# Substitutions in a minibinder against dTDP-4-dehydrorhamnose 3,5-epimerase

The target was dTDP-4-dehydrorhamnose 3,5-epimerase from Actinomycetota.

Target sequence: MDIHETSLHGVKLIEPTPIPDERGWFLRVFTADAYAQAGIDHTRFVQENQSRSRRGTVRGLHTRSQLSEAKLVRCARGEVFDVVVDLRPWSPTFLRWERFILDDDRHHQVFIPPGCAHGFQAVSDPADVCYRVDAYYDPALDVALAWDDPDLGVPWPLPDPILSERDQGAPSLKEILPRLTDWFGDSPP

Starting binder: SEEEAKEFAKLVKEALKEAEKTDDEDKIRKIFLDYINKAKNPLEKLILAFLWLAISEEVKERKKKQ

The predicted pose of the binder on its target:
């Protein structure tokens, strides 16, 4: 298992190593020692979620209105176009975003520190996204950012996405920008 | 400090000069993100971010009228 820095401060790319044989492959998906060496506090993860999405579905962009909730994201079946946006005002990569192709062939994972927005588009039918979080769901802290924000310019691979009402009505970057210091502070924790 | 304010004003002027050279929204975003990431503190980063969004909106409105 190899863990790499990305273009976004504190966002990490995880490349597990499958062990193949005549039946298929075996994969260690979650491994404490590799995460600890990369500065990922694996002991904090409290919940794992799974979604199944039809091709074209966008889920996101989602964040928490508090500097909490790290995520460890993978695609267990199919392929997704995964996006992370750095919303931390103190970050050297503030307002940059990065994209990742997550699939069931390379098995890449993304570690997302608190203070980022996250979303994906399913490019296969179906796509299963699994993710671990270090904070339980709190609807009072749950925040969406417009998936199609015109200033971020995320190049989603498929037109006409399938969206929830929440994601359709999400606020723009312009609308959330004045709240980011209140949510994420003005200095690294 | 007065010295820090002068340095930031210079950074803002440089960003505006660079952005005026193009109507390409992707180039404008790249220019402003570079200046935002150079800024010393979150207040300066936010001011540049608001300026970016204002310039980007002006460009979008101008293109709609063409």
């Amino acid at each position: 298992m190899d863990i790499h820095e990305t273009s976004l401060h504190g966002v990490k790319l995880i490349e597990p190593t499958p062990i193949p044989d005549e039946r298929g492959w075996f994969l260690r998906v979650f491994t404490a020692d590799a995460y600890a060496q990369a500065g990922i506090d694996h002991t904090r993860f409290v919940q794992e979620n799974q979604s199944r999405s039809r091709r074209g579905t966008v889920r996101g962009l989602h964040t928490r209105s508090q500097l909490s909730e790290a995520k460890l994201v993978r695609c267990a079946r199919g392929e997704v176009f995964d996006v992370v946006v750095d919303l931390r005002p103190w970050s050297p990569t503030f307002l940059r975003w990065e994209r990742f192709i997550l699939d069931d062939d390379r098995h890449h994972q993304v570690f997302i520190p608190p203070g980022c927005a996250h979303g994906f588009q399913a490019v296969s039918d179906p796509a299963d996204v699994c993710y671990r979080v270090d904070a339980y769901y709190d609807p009072a802290l749950d925040v969406a950012l417009a998936w199609d924000d015109p200033d971020l310019g995320v190049p989603w691979p498929l037109p006409d996405p399938i969206l929830s009402e929440r994601d359709q009505g999400a606020p723009s970057l312009k609308e959330i920008l004045p709240r980011l210091t209140d949510w994420f502070g003005d200095s690294p924790p | 400090s007065e010295e820090e304010a002068k340095e930031f004003a210079k950074l803002v002027k440089e960003a505006l000069k660079e952005a005026e050279k193009t109507d390409d929204e992707d180039k404008i975003r790249k220019i402003f993100l570079d200046y935002i990431n150079k800024a010393k503190n979150p207040l300066e980063k936010l001011i540049l971010a608001f300026l970016w969004l204002a310039i980007s909106e002006e460009v979008k409105e101008r293109k709609k009228k063409q």

All structures and outcomes below were computed from models of the interface, not measured.

## D34A/N37L/F50W

In binder helix 2, D34 formed a salt bridge with target R96, and N37 hydrogen-bonded to R96 and the backbone of P92 and F94. F50, in helix 3, rested on target L177 and P178. For D34A/N37L/F50W, the model expected binding to fall sharply.

W50 additionally reached target K174, but A34 and L37 could not maintain the polar bonds. That loss was a plausible cause, although no substitution was isolated.

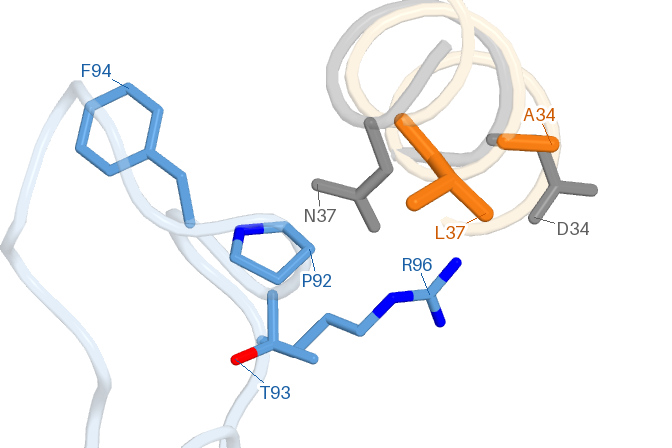
N37L and D34A near target P92, F94 and R96, with old side chains in gray, new ones in orange and target residues in blue. In every panel, a dashed line is a polar contact in that particular model; the text counts only contacts that most of the models share.

## S56A

Binder S56, in helix 3, hydrogen-bonded to target D151. Modeling suggested that the S56A variant retained its affinity. Alanine only grazed D151, so the hydroxyl appeared dispensable.

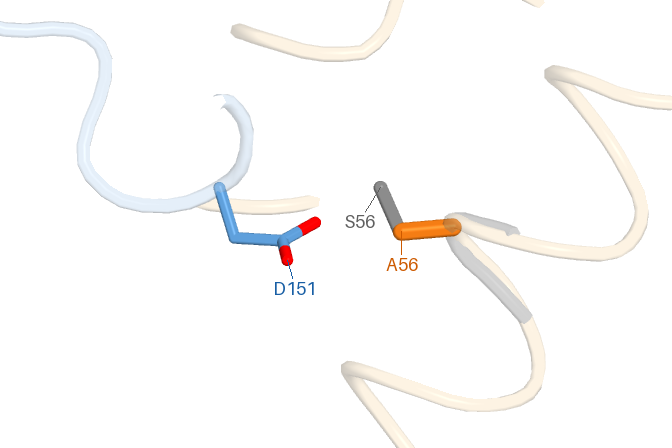
S56A beside target D151.

## P42I

Binder P42, in helix 3, lay against target loop residues P89, W90 and D186. Swapping in isoleucine was predicted to leave an equally good binder. I42 kept the same partners, and gains and losses among its neighbors may have canceled out.

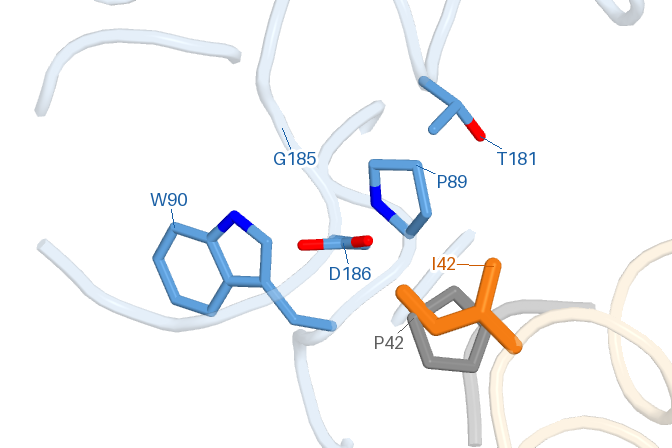
P42I near target P89, W90 and D186.

## L33M

Binder L33, in helix 2, packed against target strand residues L95 and R96. With L33M, the complex was predicted to form less readily. Methionine touched the same residues, so the contacts did not explain the decline.

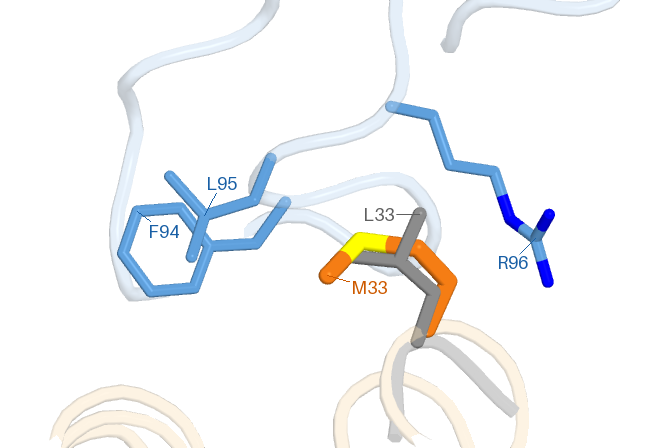
L33M near target L95 and R96.

## S56K

This variant put lysine in place of the binder serine bonded to target D151. The prediction was weaker binding.

K56 formed a salt bridge with D151 and a hydrogen bond to the target's P150 backbone. However, binder K60 lost its own bridge to D151, and binder W52 left target L95. The new lysine probably competed with an existing partner.

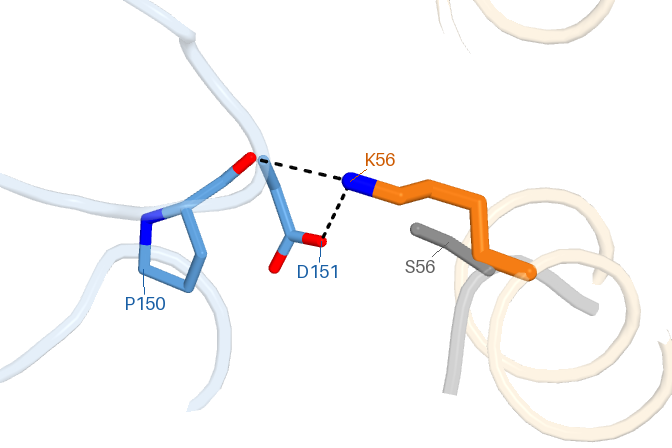
S56K near target P150 and D151.

## L33Y/P42I/K45E

Binder L33 contacted target L95 and R96, P42 met the loop around P89, and K45, in helix 3, lay on target F94. For L33Y/P42I/K45E, the model expected a steep drop in binding.

Y33 added a hydrogen bond to the target's L95 backbone, but E45 made only glancing contact, and binder D34 lost its bridge to R96. Since P42I alone was tolerated, the bulky tyrosine, the charge reversal or both were likely responsible.

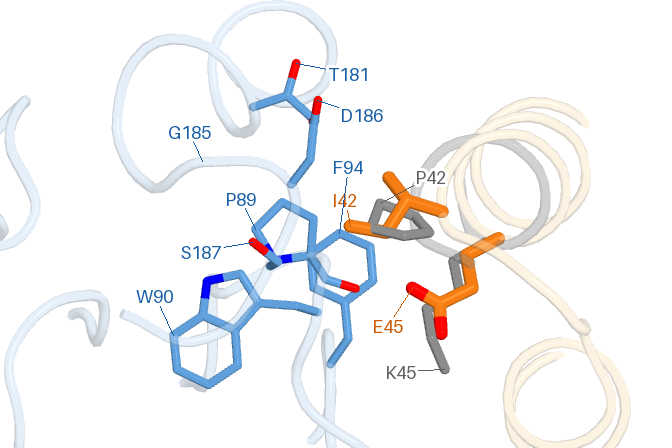
P42I and K45E near target P89, W90, F94 and D186.

## K45L

Here leucine replaced the binder lysine lying on target F94. Modeling suggested that the binder lost much of its affinity.

L45 touched F94 and P89, while binder P42 lost contact with P89. Hydrophobic packing alone seemed insufficient, perhaps because the nearby backbone carbonyls of the target loop favor a positively charged hydrogen-bond donor.

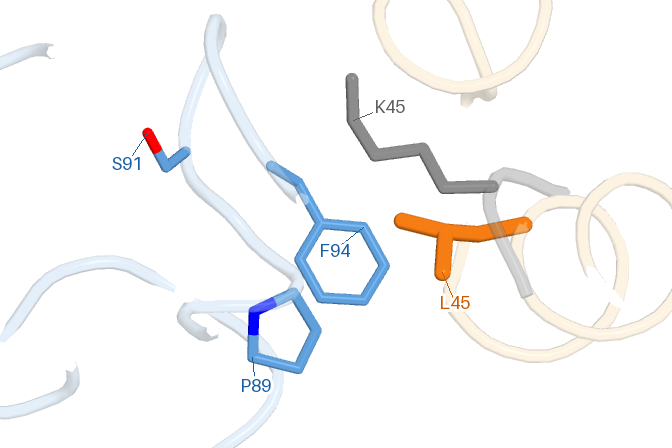
K45L near target P89, S91 and F94.

## K60R

Binder K60, in helix 3, formed a salt bridge with target D151. Swapping in arginine was predicted to give a stronger binder, and this variant replaced the starting design as the incumbent.

R60 kept the bridge and also packed against target P150, which probably suited its broad, flat guanidinium group. Elsewhere, binder K45 gained a hydrogen bond to the target's S91 backbone, and binder S56 lost its bond to D151.

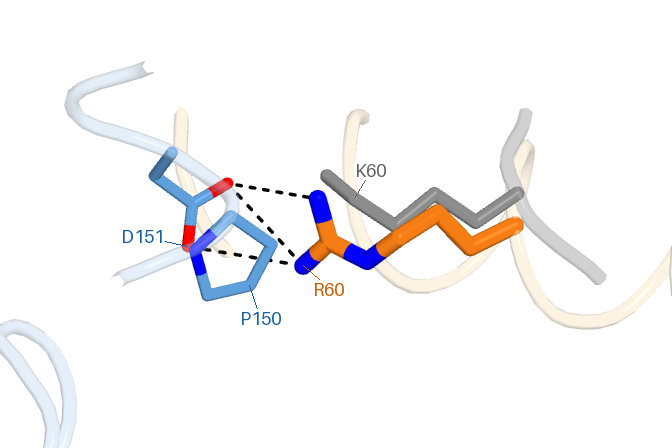
K60R near target P150 and D151.

## E25M

Binder E25, in helix 2, only brushed target P150. With E25M, the modeled complex formed about as readily as the incumbent's. Methionine found no lasting contact, consistent with a peripheral position.

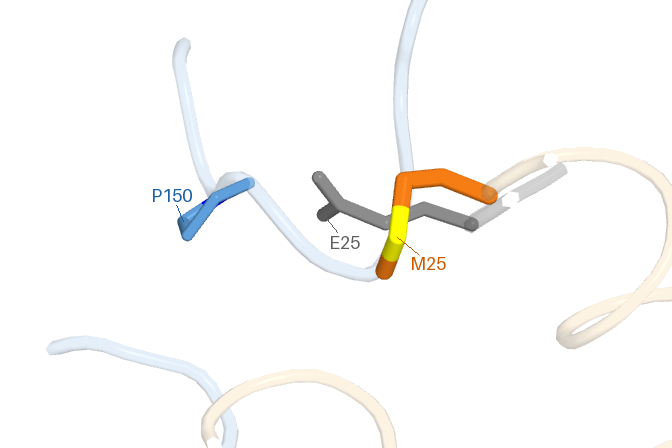
E25M near target P150.

## L33H/F50K/K64A

Binder L33 sat on target L95 and R96, and F50 on L177 and P178, while K64, late in helix 3, had no stable partner. On this prediction, L33H/F50K/K64A would make binding weaker.

H33 hydrogen-bonded to the target's L95 backbone, K50 scarcely reached L177, and A64 remained free. Binder N37 and K45 lost bonds to the target backbone at F94 and S91, respectively. Histidine may have fitted poorly, but its effect was not isolated.

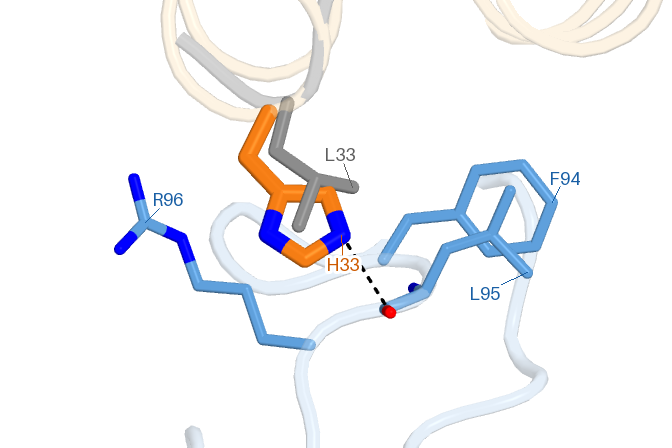
L33H near target F94, L95 and R96.

## N37G/P42A/K45R

Binder N37 bonded to target P92, F94 and R96, P42 touched P89, W90 and D186, and K45 lay on F94 while bonding to the S91 backbone. For N37G/P42A/K45R, the model expected binding to rise, and the variant became the incumbent.

R45 hydrogen-bonded to the target backbone at both W90 and S91 and stayed on F94. G37 gave up the asparagine's bonds, and A42 no longer touched W90. Binder I36 gained contact with F94, L46 reached P89, and the L33 backbone bonded to R96. Smaller side chains may have let the helices settle against the loop while arginine anchored it, though individual contributions were unresolved.

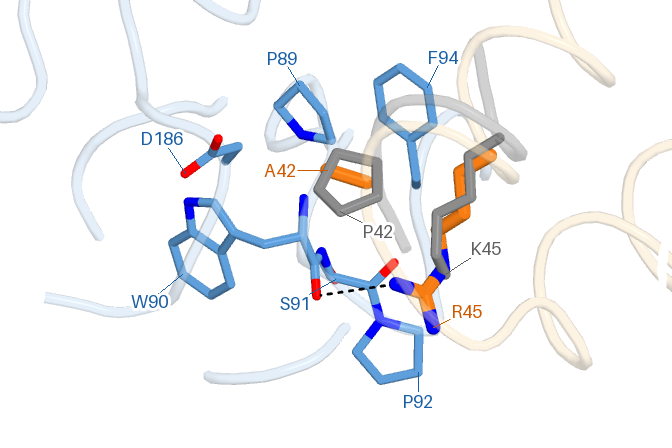
K45R and P42A near target P89, W90, S91 and F94.

## A42P/R45K/R60K

These substitutions reverted binder A42, which touched target P89 and D186, and the arginines engaging the W90 loop and the P150–D151 pair. Modeling suggested a loss of affinity relative to the incumbent.

P42 regained W90, but K45 lacked the backbone bonds and K60 missed P150. Binder R29 also lost its bonds to the target's D151 and L152 backbone. Lysine seemed to preserve the charge without reproducing arginine's wider contacts.

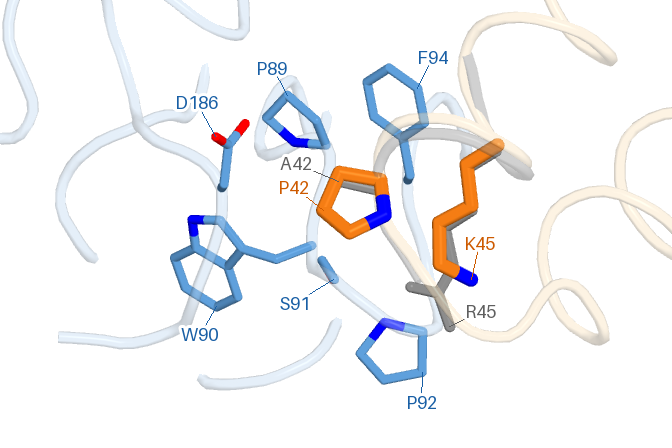
R45K and A42P near target P89, W90, S91 and F94.

## F50K

Binder F50 rested on the target helix at L177 and P178. Swapping in lysine alone was predicted to leave an equally good binder. K50 made little contact, so the aromatic packing appeared expendable. In hindsight, this pointed toward L33H as the liability in L33H/F50K/K64A.

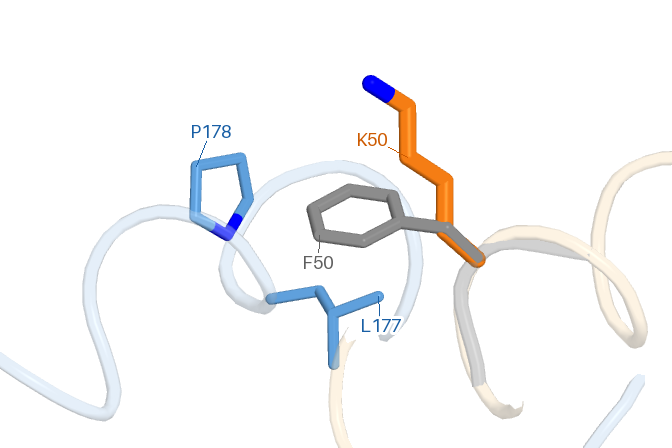
F50K near target L177 and P178.

## R29Y/L46H/R60E

Binder R29, in helix 2, bonded to the target's D151 and L152 backbone. L46, in helix 3, packed among P89, F94 and L177, and R60 engaged P150 and D151. With R29Y/L46H/R60E, the complex was predicted to form less readily.

Y29 packed against target W97 and L152 and bonded to the L95 backbone. H46 left F94 but hydrogen-bonded to T181 and the L177 backbone. E60 lost steady contact, plausibly repelled by D151, and the new bonds apparently did not offset the losses.

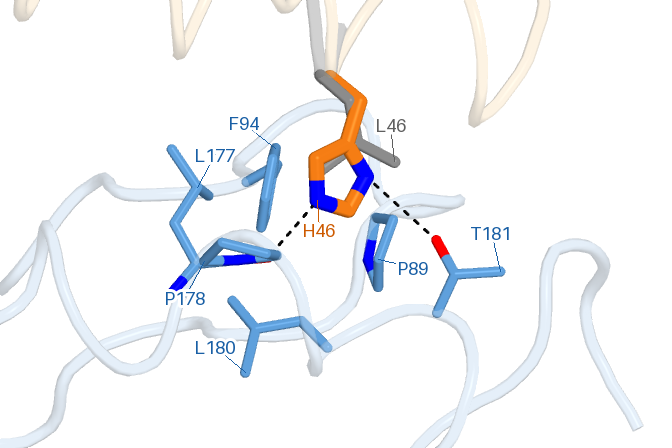
L46H near target P89, F94, L177 and T181.

## E4A/K64A/K65R

Binder E4, in helix 1, and K64 and K65, at the end of helix 3, had no persistent target contacts. On this prediction, E4A/K64A/K65R would make binding essentially no different. The replacements likewise stayed off the interface.

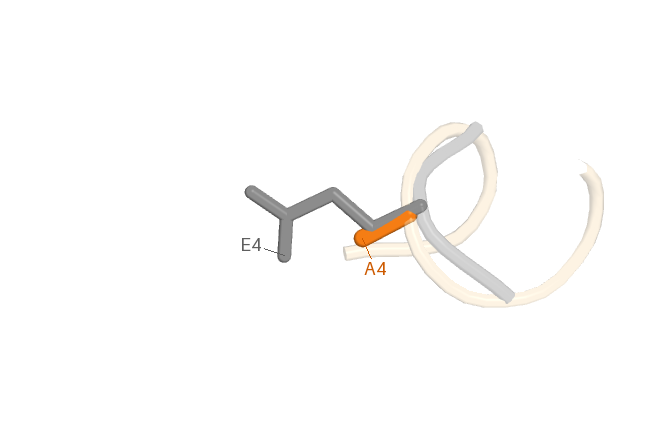
E4A, with no target residue close enough to draw.

## K38M/F50K/W52M

Binder K38, in helix 2, had no steady partner. In helix 3, F50 touched target L177 and P178, and W52 touched L95 and D151. For K38M/F50K/W52M, the model expected binding to hold.

M38 remained free, and K50 and M52 only skimmed the target. Neither aromatic ring appeared essential in this background.

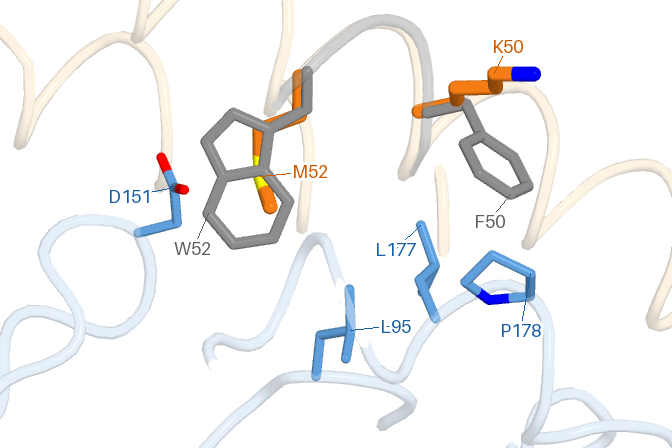
W52M and F50K near target L95, D151, L177 and P178.

## Final design and target preferences

The best design carried N37G/P42A/K45R/K60R. It had a confidently modeled interface and was predicted to bind better than the starting design.

Final binder: SEEEAKEFAKLVKEALKEAEKTDDEDKIRKIFLDYIGKAKNALERLILAFLWLAISEEVRERKKKQ

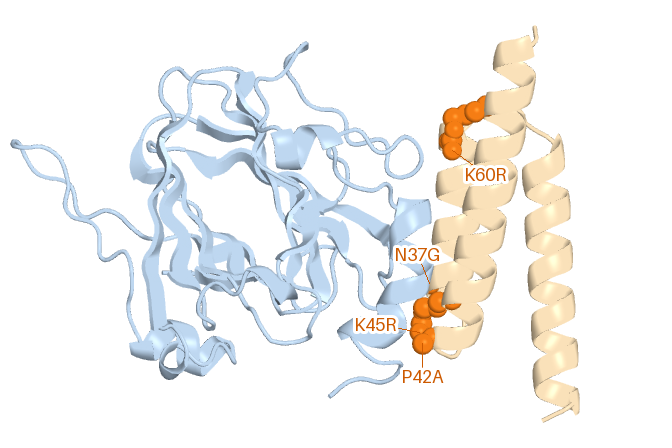
The final complex, with the target in pale blue, the binder in pale orange and side chains differing from the start as orange spheres.

The predictions favored arginine at two binder positions: 45, lying on target F94 and bonding to the W90 and S91 backbone, and 60, pairing with D151 and packing against P150. They also favored leucine at 33, against target L95 and R96, since every variant that replaced it scored worse. Small residues at 37 and 42 were favored in combination with R45.

Binder R29 bonded to the target's D151 and L152 backbone, D34 and E57 paired with target R96 and K174, and I36, L46, A49 and L53 supplied hydrophobic packing. None of these was varied alone, so their importance remained uncertain. Binder positions 50 and 52 tolerated losing their rings, and 56 its hydroxyl.

The predictions argued against leucine at 45, a competing lysine at 56 and, less certainly, acidic residues at 45 or 60.